# Nanobody variants against a carboxypeptidase regulatory-like domain-containing protein

Target, a carboxypeptidase regulatory-like domain-containing protein from Burkholderiaceae (possibly a single domain): MRLKTVRYSTATALVATLVLTVSGHAFAQSPGLPPVETQGDISFVSGGIGHDEAEALRHDESQWPLSMGFFGPTADYLADVHVRIADSKGNEVMHADSRGPYMLVKLPPGSYTVYARYRTDEQHRAVNVAGNGHERVSFRFNVQ

Starting nanobody, numbered sequentially rather than by an antibody scheme: EVQLVESGGGLVQAGGSLRLSCVASGITLKNNFLAWYRQPPGNERDWVATIFDDETDYADSVKGRFTVSRDNAKNTLYLQMNSLEPEDTATYYCWDADYFIWGQGTLVTVSS

Modelled complex:
């Protein structure tokens, strides 16, 4: 049984660049995870195009304060989702392009708004990150 | 262990109805992006229906005949299939996109 092909935005060349080094807030990388990236105090990882990578992200999801899923109308996987996270004052704390259907983010406890855009379809979700919790948010984009 | 298990397939005459079930264990289906797919003999897996919360969508070929629903108390996804046609013959799979997991499938055969 083969997995469904992950969909990409029309403006996307497939970004297969992996960052094998972690700087700033480095931590041990679980087997099979894509490289962890950092922006200031925020760490994130994104991927899930292949089976092993998707399994690794799914396995580790509960260890991250915030996890996101990006899907099309048929519950198909998307990549190249433009993600922006703002704090409760509206200040941007992170922006990144997803590298597959999943993104895991480590950020301080607080209230945030996650903005996700696939092609021309932009959505947002309010999230609350607890000190010892895990928040999962799924985005469904209406792409034809 | 995380599993999705489909049931309710079988042989049915054209014009008949079947209800498929997909029971989840090890995960909770509530708030997940769920779908039914089907694989006709010798063909690729085709999308049938999706459900996210209470929002549903269907492939044109089944719209008006098939209904997807979820029972959170039973942790079960359903597909009600009415007015079945021979072209609906396939192995039907449930899919949880949030957890990247397929069921093993249940065969539906529609005889003319």
């Amino acid at each position: 049984m083969r997995l469904k092909t992950v969909r990409y935005s029309t403006a996307t060349a497939l970004v297969a660049t992996l960052v094998l080094t972690v700087s700033g807030h480095a931590f041990a990388q679980s087997p099979g995870l894509p490289p962890v990236e950092t922006q200031g105090d925020i760490s994130f990882v994104s991927g899930g195009i292949g089976h092993d990578e998707a399994e690794a992200l799914r396995h580790d999801e509960s260890q991250w304060p915030l996890s996101m899923g990006f899907f099309g109308p048929t519950a198909d996987y998307l990549a190249d989702v433009h993600v922006r996270i703002a704090d409760s004052k509206g200040n941007e704390v992170m922006h990144a392009d997803s590298r597959g259907p999943y993104m895991l983010v480590k950020l301080p406890p607080g209230s945030y708004t996650v903005y996700a855009r696939y092609r021309t379809d932009e959505q947002h979700r309010a999230v609350n990150v607890a000190g010892n919790g895990h928040e999962r948010v799924s985005f469904r984009f209406n792409v034809q | 262990e995380v599993q999705l298990v489909e049931s309710g397939g079988g042989l049915v005459q054209a014009g008949g109805s079947l209800r498929l079930s997909c029971v989840a264990s090890g995960i909770t289906l509530k708030n997940n992006f769920l779908a039914w797919y089907r694989q006709p003999p010798g063909n690729e897996r085709d999308w049938v229906a999706t459900i996210f919360d209470d929002e549903t969508d269907y492939a044109d070929s089944v719209k008006g005949r098939f209904t997807v629903s979820r029972d959170n108390a039973k942790n079960t996804l359903y597909l009600q299939m009415n007015s079945l046609e021979p072209e609906d013959t396939a192995t039907y799979y449930c899919w949880d996109a949030d957890y990247f997991i397929w069921g093993q499938g249940t065969l539906v055969t529609v005889s003319s």

All structures and effects on binding are model predictions, untested by any assay.

## p.Phe33Gln and p.Glu55Lys

This pair is predicted to be very harmful relative to the starting design, which remains the baseline. Originally, the binder's Phe33 (CDR1) rests against target Phe71, Gly72, Pro73, Ala75 and Arg140, while its Glu55 (CDR2) forms a salt bridge with that arginine. The variant has no reliable binding mode. Lost nonpolar contact and charge repulsion are both plausible causes.

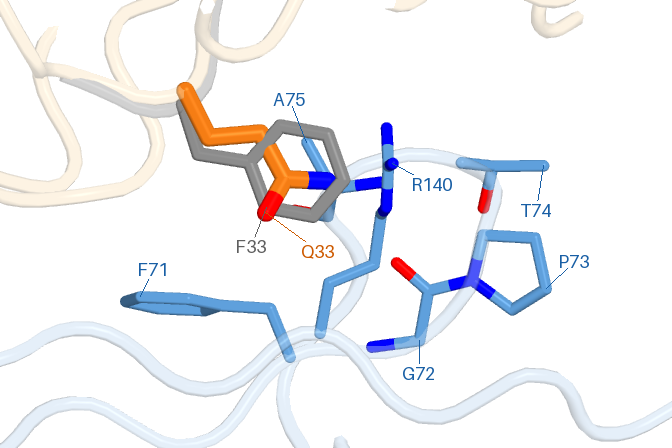
p.Phe33Gln overlaid on the baseline pose near target Phe71, Pro73 and Arg140, with the old side chain gray, the new one orange and target residues blue. Throughout, dashed lines are the polar contacts of just the one model drawn; the text follows the consensus of the predictions, so the two can differ.

## p.Phe33Leu and p.Phe52Leu

Together, these mutations are predicted to be helpful, and both enter the baseline. The binder's Leu33 keeps target Phe71, Ala75 and Arg140 but leaves Gly72 and Pro73. In CDR2, Leu52 meets target Ser138 as phenylalanine did, and Asp57 takes over the Arg140 salt bridge from Glu55. Smaller nonpolar side chains may fit more comfortably, though neither mutation is isolated.

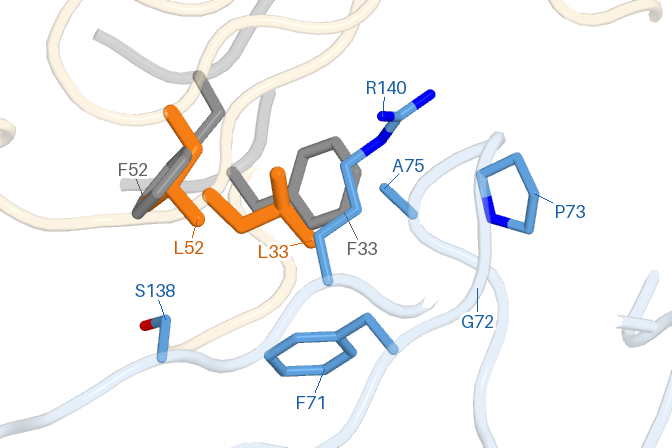
p.Phe33Leu and p.Phe52Leu with target Phe71, Ala75, Ser138 and Arg140.

## p.Asn31Asp, p.Glu55Lys and p.Asp57Lys

The combination is predicted to be severely harmful and is discarded. In the baseline binder, Asn31 (CDR1) only grazes target Ser138, Glu55 has no stable partner, and Asp57 pairs with target Arg140. The variant cannot be placed confidently, perhaps because lysines replace acids near that arginine.

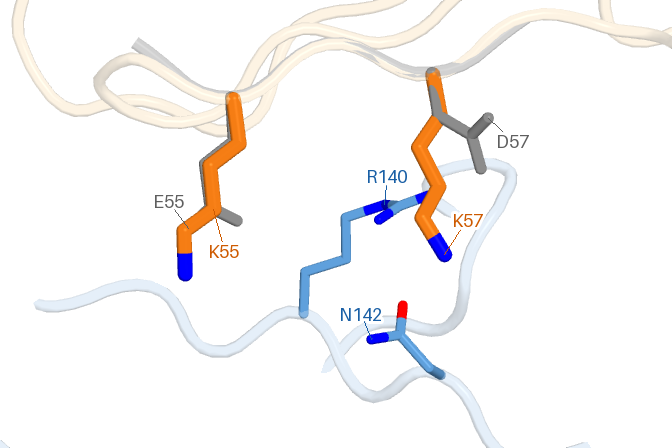
p.Asp57Lys and p.Glu55Lys overlaid on the baseline pose near target Arg140 and Asn142.

## p.Thr50Asn, p.Leu52Phe and p.Tyr99Phe

These mutations are predicted to be very harmful, so the baseline stands. Beforehand, the binder's Thr50 (CDR2) hydrogen-bonds to the target's Pro73 backbone and touches Arg140, Leu52 meets target Ser138, and Tyr99 (CDR3) lies against target Arg58. No dependable pose remains. The starting design accommodates Phe52, so that reversion alone is an unlikely explanation.

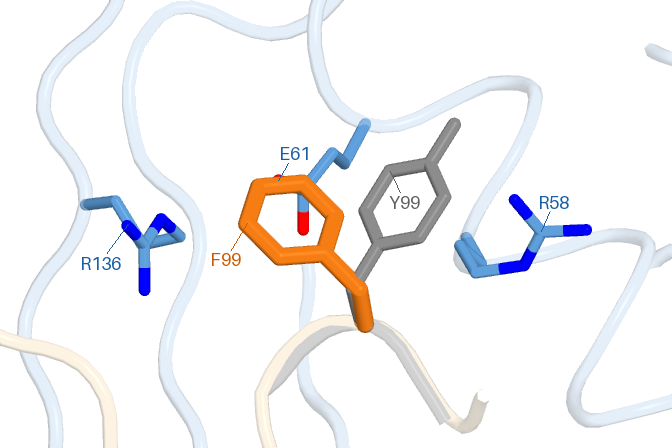
p.Tyr99Phe with target Arg58, Glu61 and Arg136.

## p.Asp98Phe

This CDR3 mutation is predicted to be very helpful and joins the baseline. The binder's Asp98 contacts target Phe71 and Arg136 and hydrogen-bonds to Ser138. Phe98 gives up that bond but extends to target Glu61, Gly69 and Tyr102, bonding to Tyr102 through its backbone.

The binder's CDR1 backbone gains hydrogen bonds to target Arg136 and Ser138, while its Tyr37, Trp95 and Ala97 lose some elsewhere. Replacing a charge, which is costly to bury, with a ring that covers more surface may explain the gain.

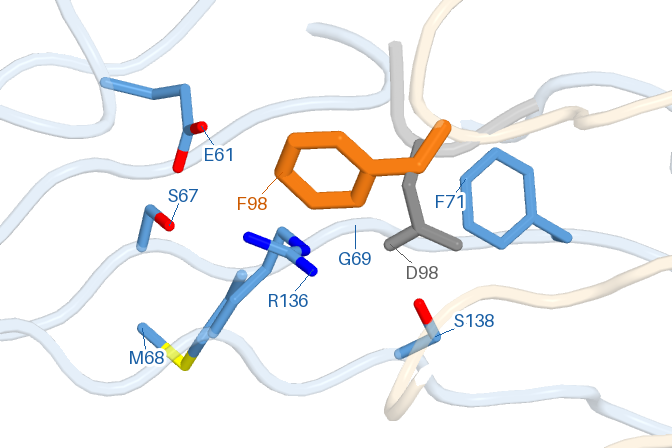
p.Asp98Phe with target Glu61, Gly69, Phe71, Arg136 and Ser138.

## p.Leu33Phe, p.Asp53Gly and p.Phe98Ile

The variant is predicted to be strongly harmful and is dropped. It alters the binder's Leu33 and Phe98, both against target Phe71, and removes the salt bridge from its Asp53 (CDR2) to target Arg125. With no trustworthy pose, the contacts cannot identify the cause, although β-branched isoleucine may substitute poorly for a flat ring.

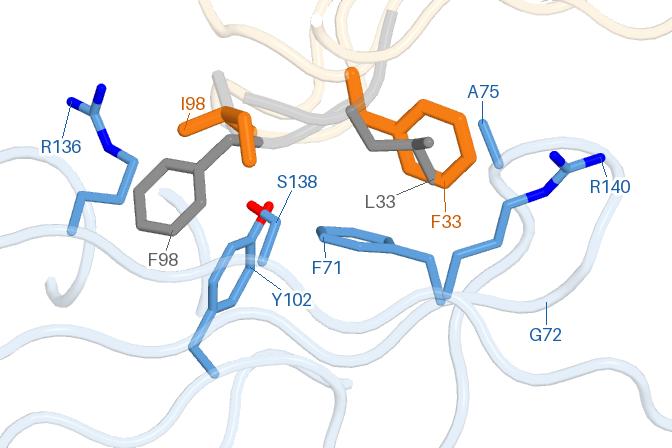
p.Phe98Ile and p.Leu33Phe with target Phe71, Ala75, Tyr102 and Arg136.

## p.Asn32Gln and p.Ala35Leu

These CDR1 mutations are predicted to be harmful, and neither is kept. The binder's Asn32 hydrogen-bonds to target Arg136, whereas the longer Gln32 lies against it and bonds to its backbone. Leu35 presses on target Thr74 and Ala75, where alanine only brushed Ala75. Backbone bonds from binder Lys30 to target Arg136 and binder Ala97 to target Tyr77 disappear, suggesting that added bulk disturbs the loops.

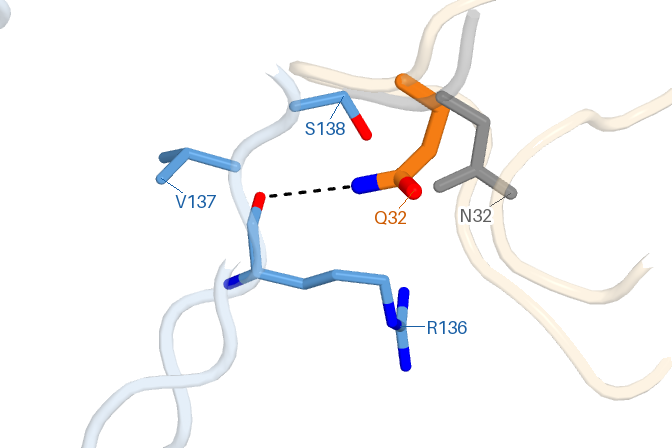
p.Asn32Gln with target Arg136, Val137 and Ser138.

## p.Glu55Asp

Shortening this acid is predicted to be harmless, with essentially no change, and the baseline keeps glutamate. The binder's Glu55 has no steady contact, and Asp55 only skims target Arg140. The charge is preserved at what appears to be a peripheral position.

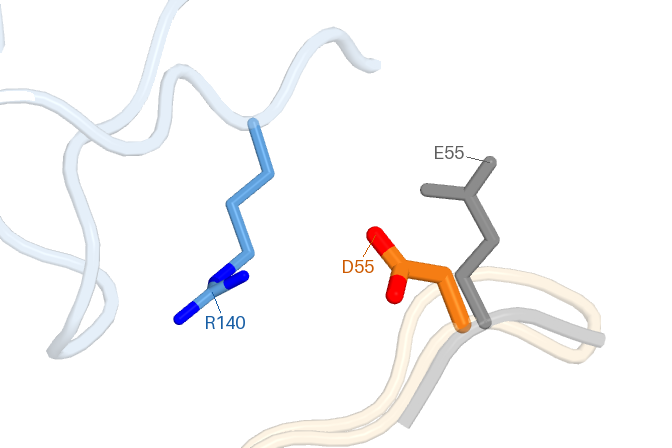
p.Glu55Asp with target Arg140.

## p.Leu33Val, p.Phe98Asn and p.Tyr99Gln

This set is predicted to be helpful and becomes the baseline. The binder's Val33 keeps target Phe71 and Ala75 but releases Arg140. Asn98 covers less surface than phenylalanine, yet retains target Phe71 and the backbone bond to Tyr102, and adds a hydrogen bond to Ser138. Gln99 has only faint contacts, where tyrosine bonded to target Glu61 and Arg136.

The binder's Trp95 regains its bond to the target's Ala75 backbone, while its Asp53 salt bridge and some CDR1 backbone bonds are lost. Asparagine may help by bonding without a charge, but the credit cannot be divided.

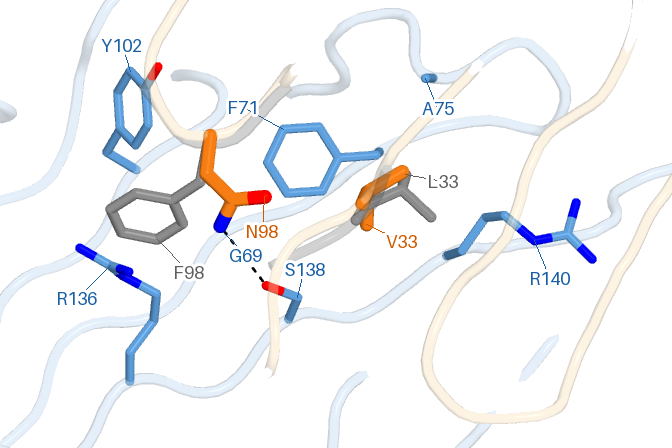
p.Phe98Asn and p.Leu33Val with target Phe71, Ala75, Tyr102 and Ser138.

## p.Phe100Glu

This CDR3 mutation is predicted to be harmless but neutral, and is not adopted. The binder's Phe100 lies against target Arg58 and Tyr77; Glu100 keeps Tyr77 and forms a salt bridge with Arg58. The ion pair may merely offset the lost aromatic surface.

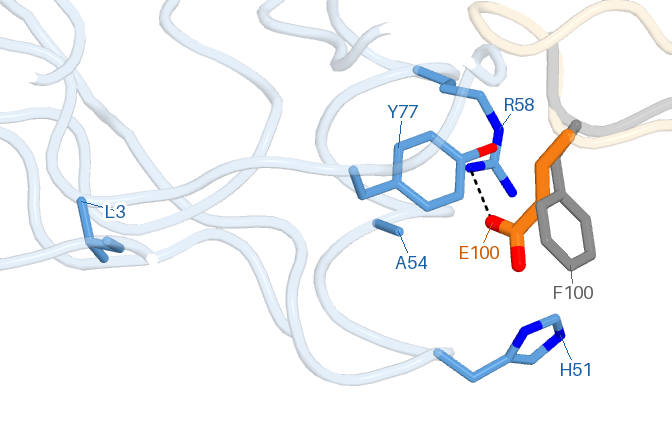
p.Phe100Glu with target Arg58 and Tyr77.

## p.Asn98Thr

Threonine here is predicted to be harmful, so asparagine stays. The binder's Thr98 preserves the bonds to target Tyr102 and Ser138 but trades contact with Phe71 for Arg136. Binder Trp95 also loses its bond to target Ala75. Those retained bonds appear insufficient without a good fit against Phe71.

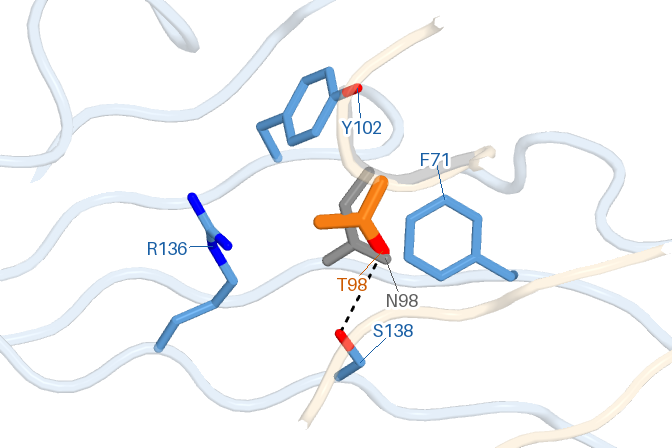
p.Asn98Thr with target Phe71, Tyr102, Arg136 and Ser138.

## p.Asn31Tyr, p.Asp57Phe and p.Asn98Ser

Combined, these are predicted to be very harmful and are set aside. The binder's Tyr31 keeps the backbone bond to target Ser138, but Phe57 can only rest on target Arg140, ending the salt bridge. Ser98 holds target Phe71 and Ser138 while its Tyr102 bond passes to binder Ala97. The binder's Asn32 also releases target Arg136. The missing salt bridge is one plausible contributor.

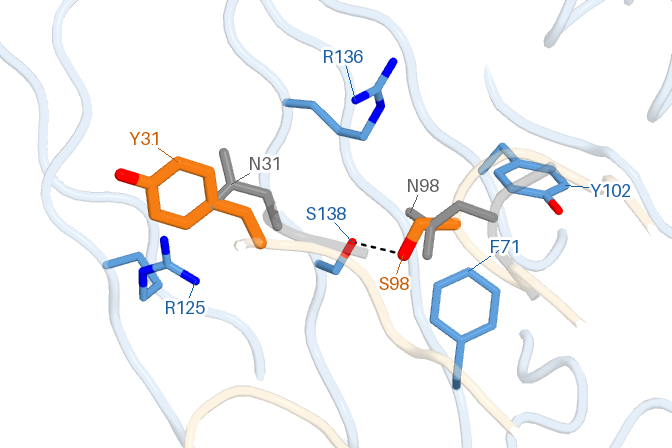
p.Asn98Ser and p.Asn31Tyr with target Phe71, Tyr102, Arg136 and Ser138.

## p.Leu52Val and p.Asn98Asp

The pair is predicted to be markedly harmful, leaving the baseline unchanged. The binder's Leu52 now spans target Ser138, Phe139 and Arg140, whereas Val52 reaches only Arg140. Asp98 keeps asparagine's contacts and adds a salt bridge to target Arg136. Reduced coverage of the target strand, or the cost of burying a charge, could outweigh that bridge.

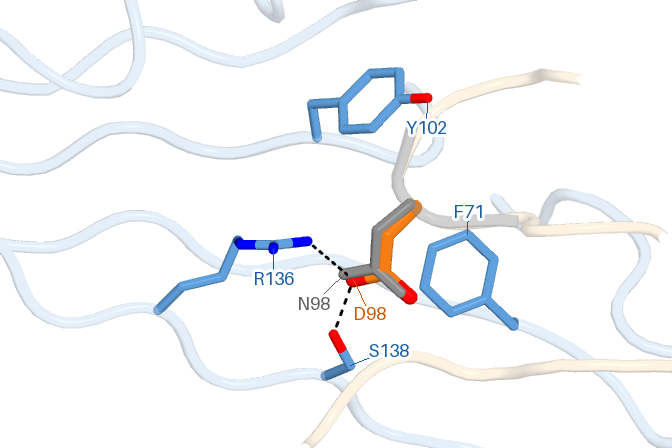
p.Asn98Asp with target Phe71, Tyr102, Arg136 and Ser138.

## p.Thr50Val and p.Gln99Tyr

This variant is predicted to be harmful and is not retained. The binder's Val50 still touches target Arg140 but lacks the hydroxyl that bonded to the Pro73 backbone. Tyr99 replaces glutamine's faint contacts with hydrogen bonds to target Arg58, Glu61 and Arg136, while binder Trp95 loses target Ala75. Bonds to the target's loop backbone may matter more than those gained.

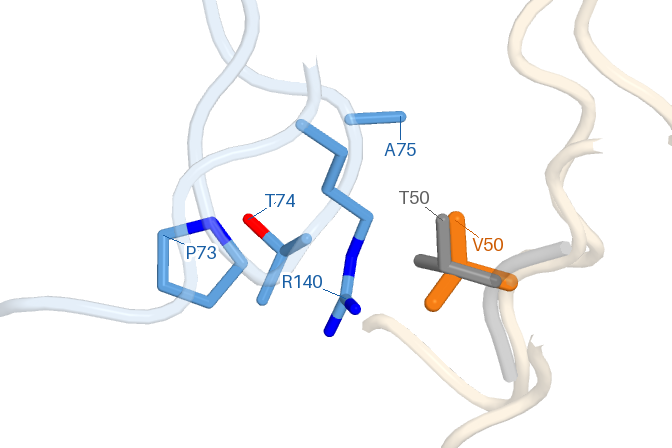
p.Thr50Val with target Pro73, Thr74, Ala75 and Arg140.

## p.Asn31Leu and p.Trp95Tyr

These mutations are predicted to be harmless, with no real gain, and the baseline holds. The binder's Leu31 keeps the backbone bond to target Ser138 and adds contact with Arg136. Tyr95 rests on target Ala75, without tryptophan's hydrogen bond there or its contact with Tyr77. Binder Ala97 and Phe100 also leave Tyr77, while framework Trp47 gains target Pro73. Gains and losses may cancel.

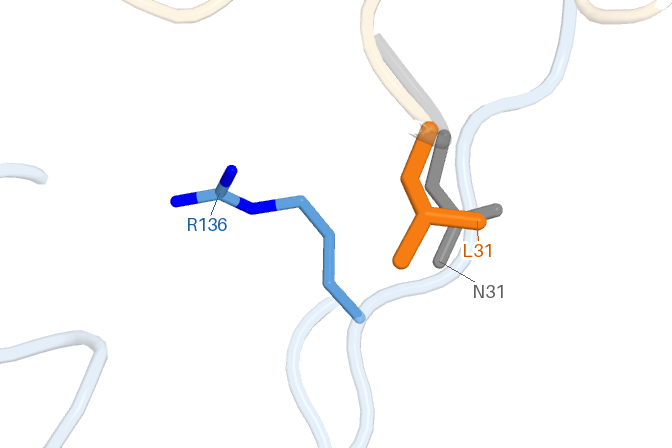
p.Asn31Leu with target Arg136.

## p.Leu52Tyr and p.Ala97Ser

The pair is predicted to be highly harmful and is rejected. The binder's Tyr52 keeps leucine's contacts and adds hydrogen bonds to target Arg125 and the Ser138 backbone. Ser97 (CDR3) retains target Phe71 but exchanges alanine's Ala75 contact and Tyr77 bond for bonds to Tyr102 and Ser138. The pose shifts, and binder Asn31 and Asn32 lose their bonds to target Ser138 and Arg136. The larger, more polar side chains may displace the nanobody.

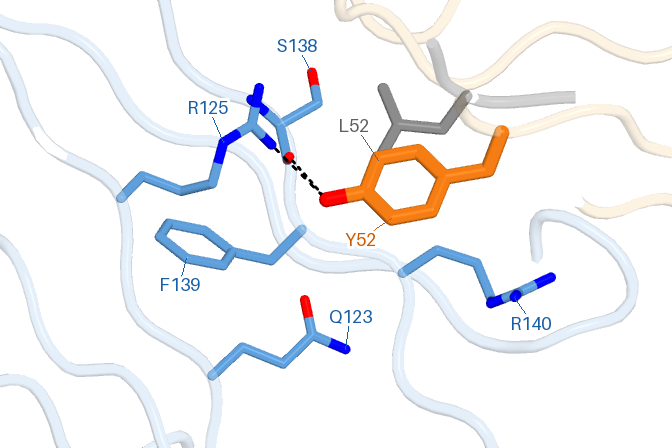
p.Leu52Tyr with target Arg125, Ser138, Phe139 and Arg140.

## Final design

The best design carries p.Phe33Val, p.Phe52Leu, p.Asp98Asn and p.Tyr99Gln. It has a confidently modelled interface and is predicted to be a large improvement on the start.

Final sequence: EVQLVESGGGLVQAGGSLRLSCVASGITLKNNVLAWYRQPPGNERDWVATILDDETDYADSVKGRFTVSRDNAKNTLYLQMNSLEPEDTATYYCWDANQFIWGQGTLVTVSS

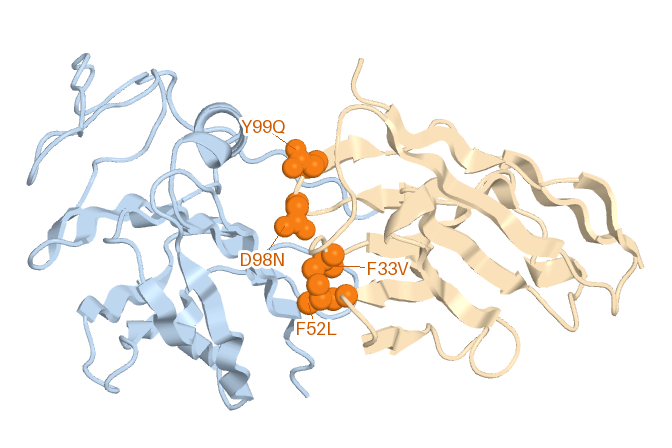
The final complex, with the target pale blue, the binder pale orange and side chains that differ from the start as orange spheres.

## What the predictions favor

The predictions favor compact nonpolar residues at binder positions 33 and 97, against target Phe71 and Ala75, and leucine at 52, along target Ser138 to Arg140. Position 98 does best with an uncharged side chain that fits against target Phe71: phenylalanine gives a large gain, and asparagine, which also bonds to Ser138, features in the best design.

The favored polar contacts join binder Tyr37, Thr50 and Trp95 to the target's Pro73–Ala75 backbone, binder Asn31 and Asn32 to target Ser138 and Arg136, and binder Asp57 to target Arg140. Binder position 55 accepts either acid, and position 100 accepts phenylalanine or glutamate.

Threonine or aspartate at binder position 98 is disfavored. So, on evidence from combined mutations only, are lysines near target Arg140, extra bulk at binder positions 32 and 35, valine or tyrosine at 52, and loss of the Thr50 hydroxyl. Added hydrogen bonds and salt bridges do not reliably improve predicted binding, especially when existing contacts are lost in exchange.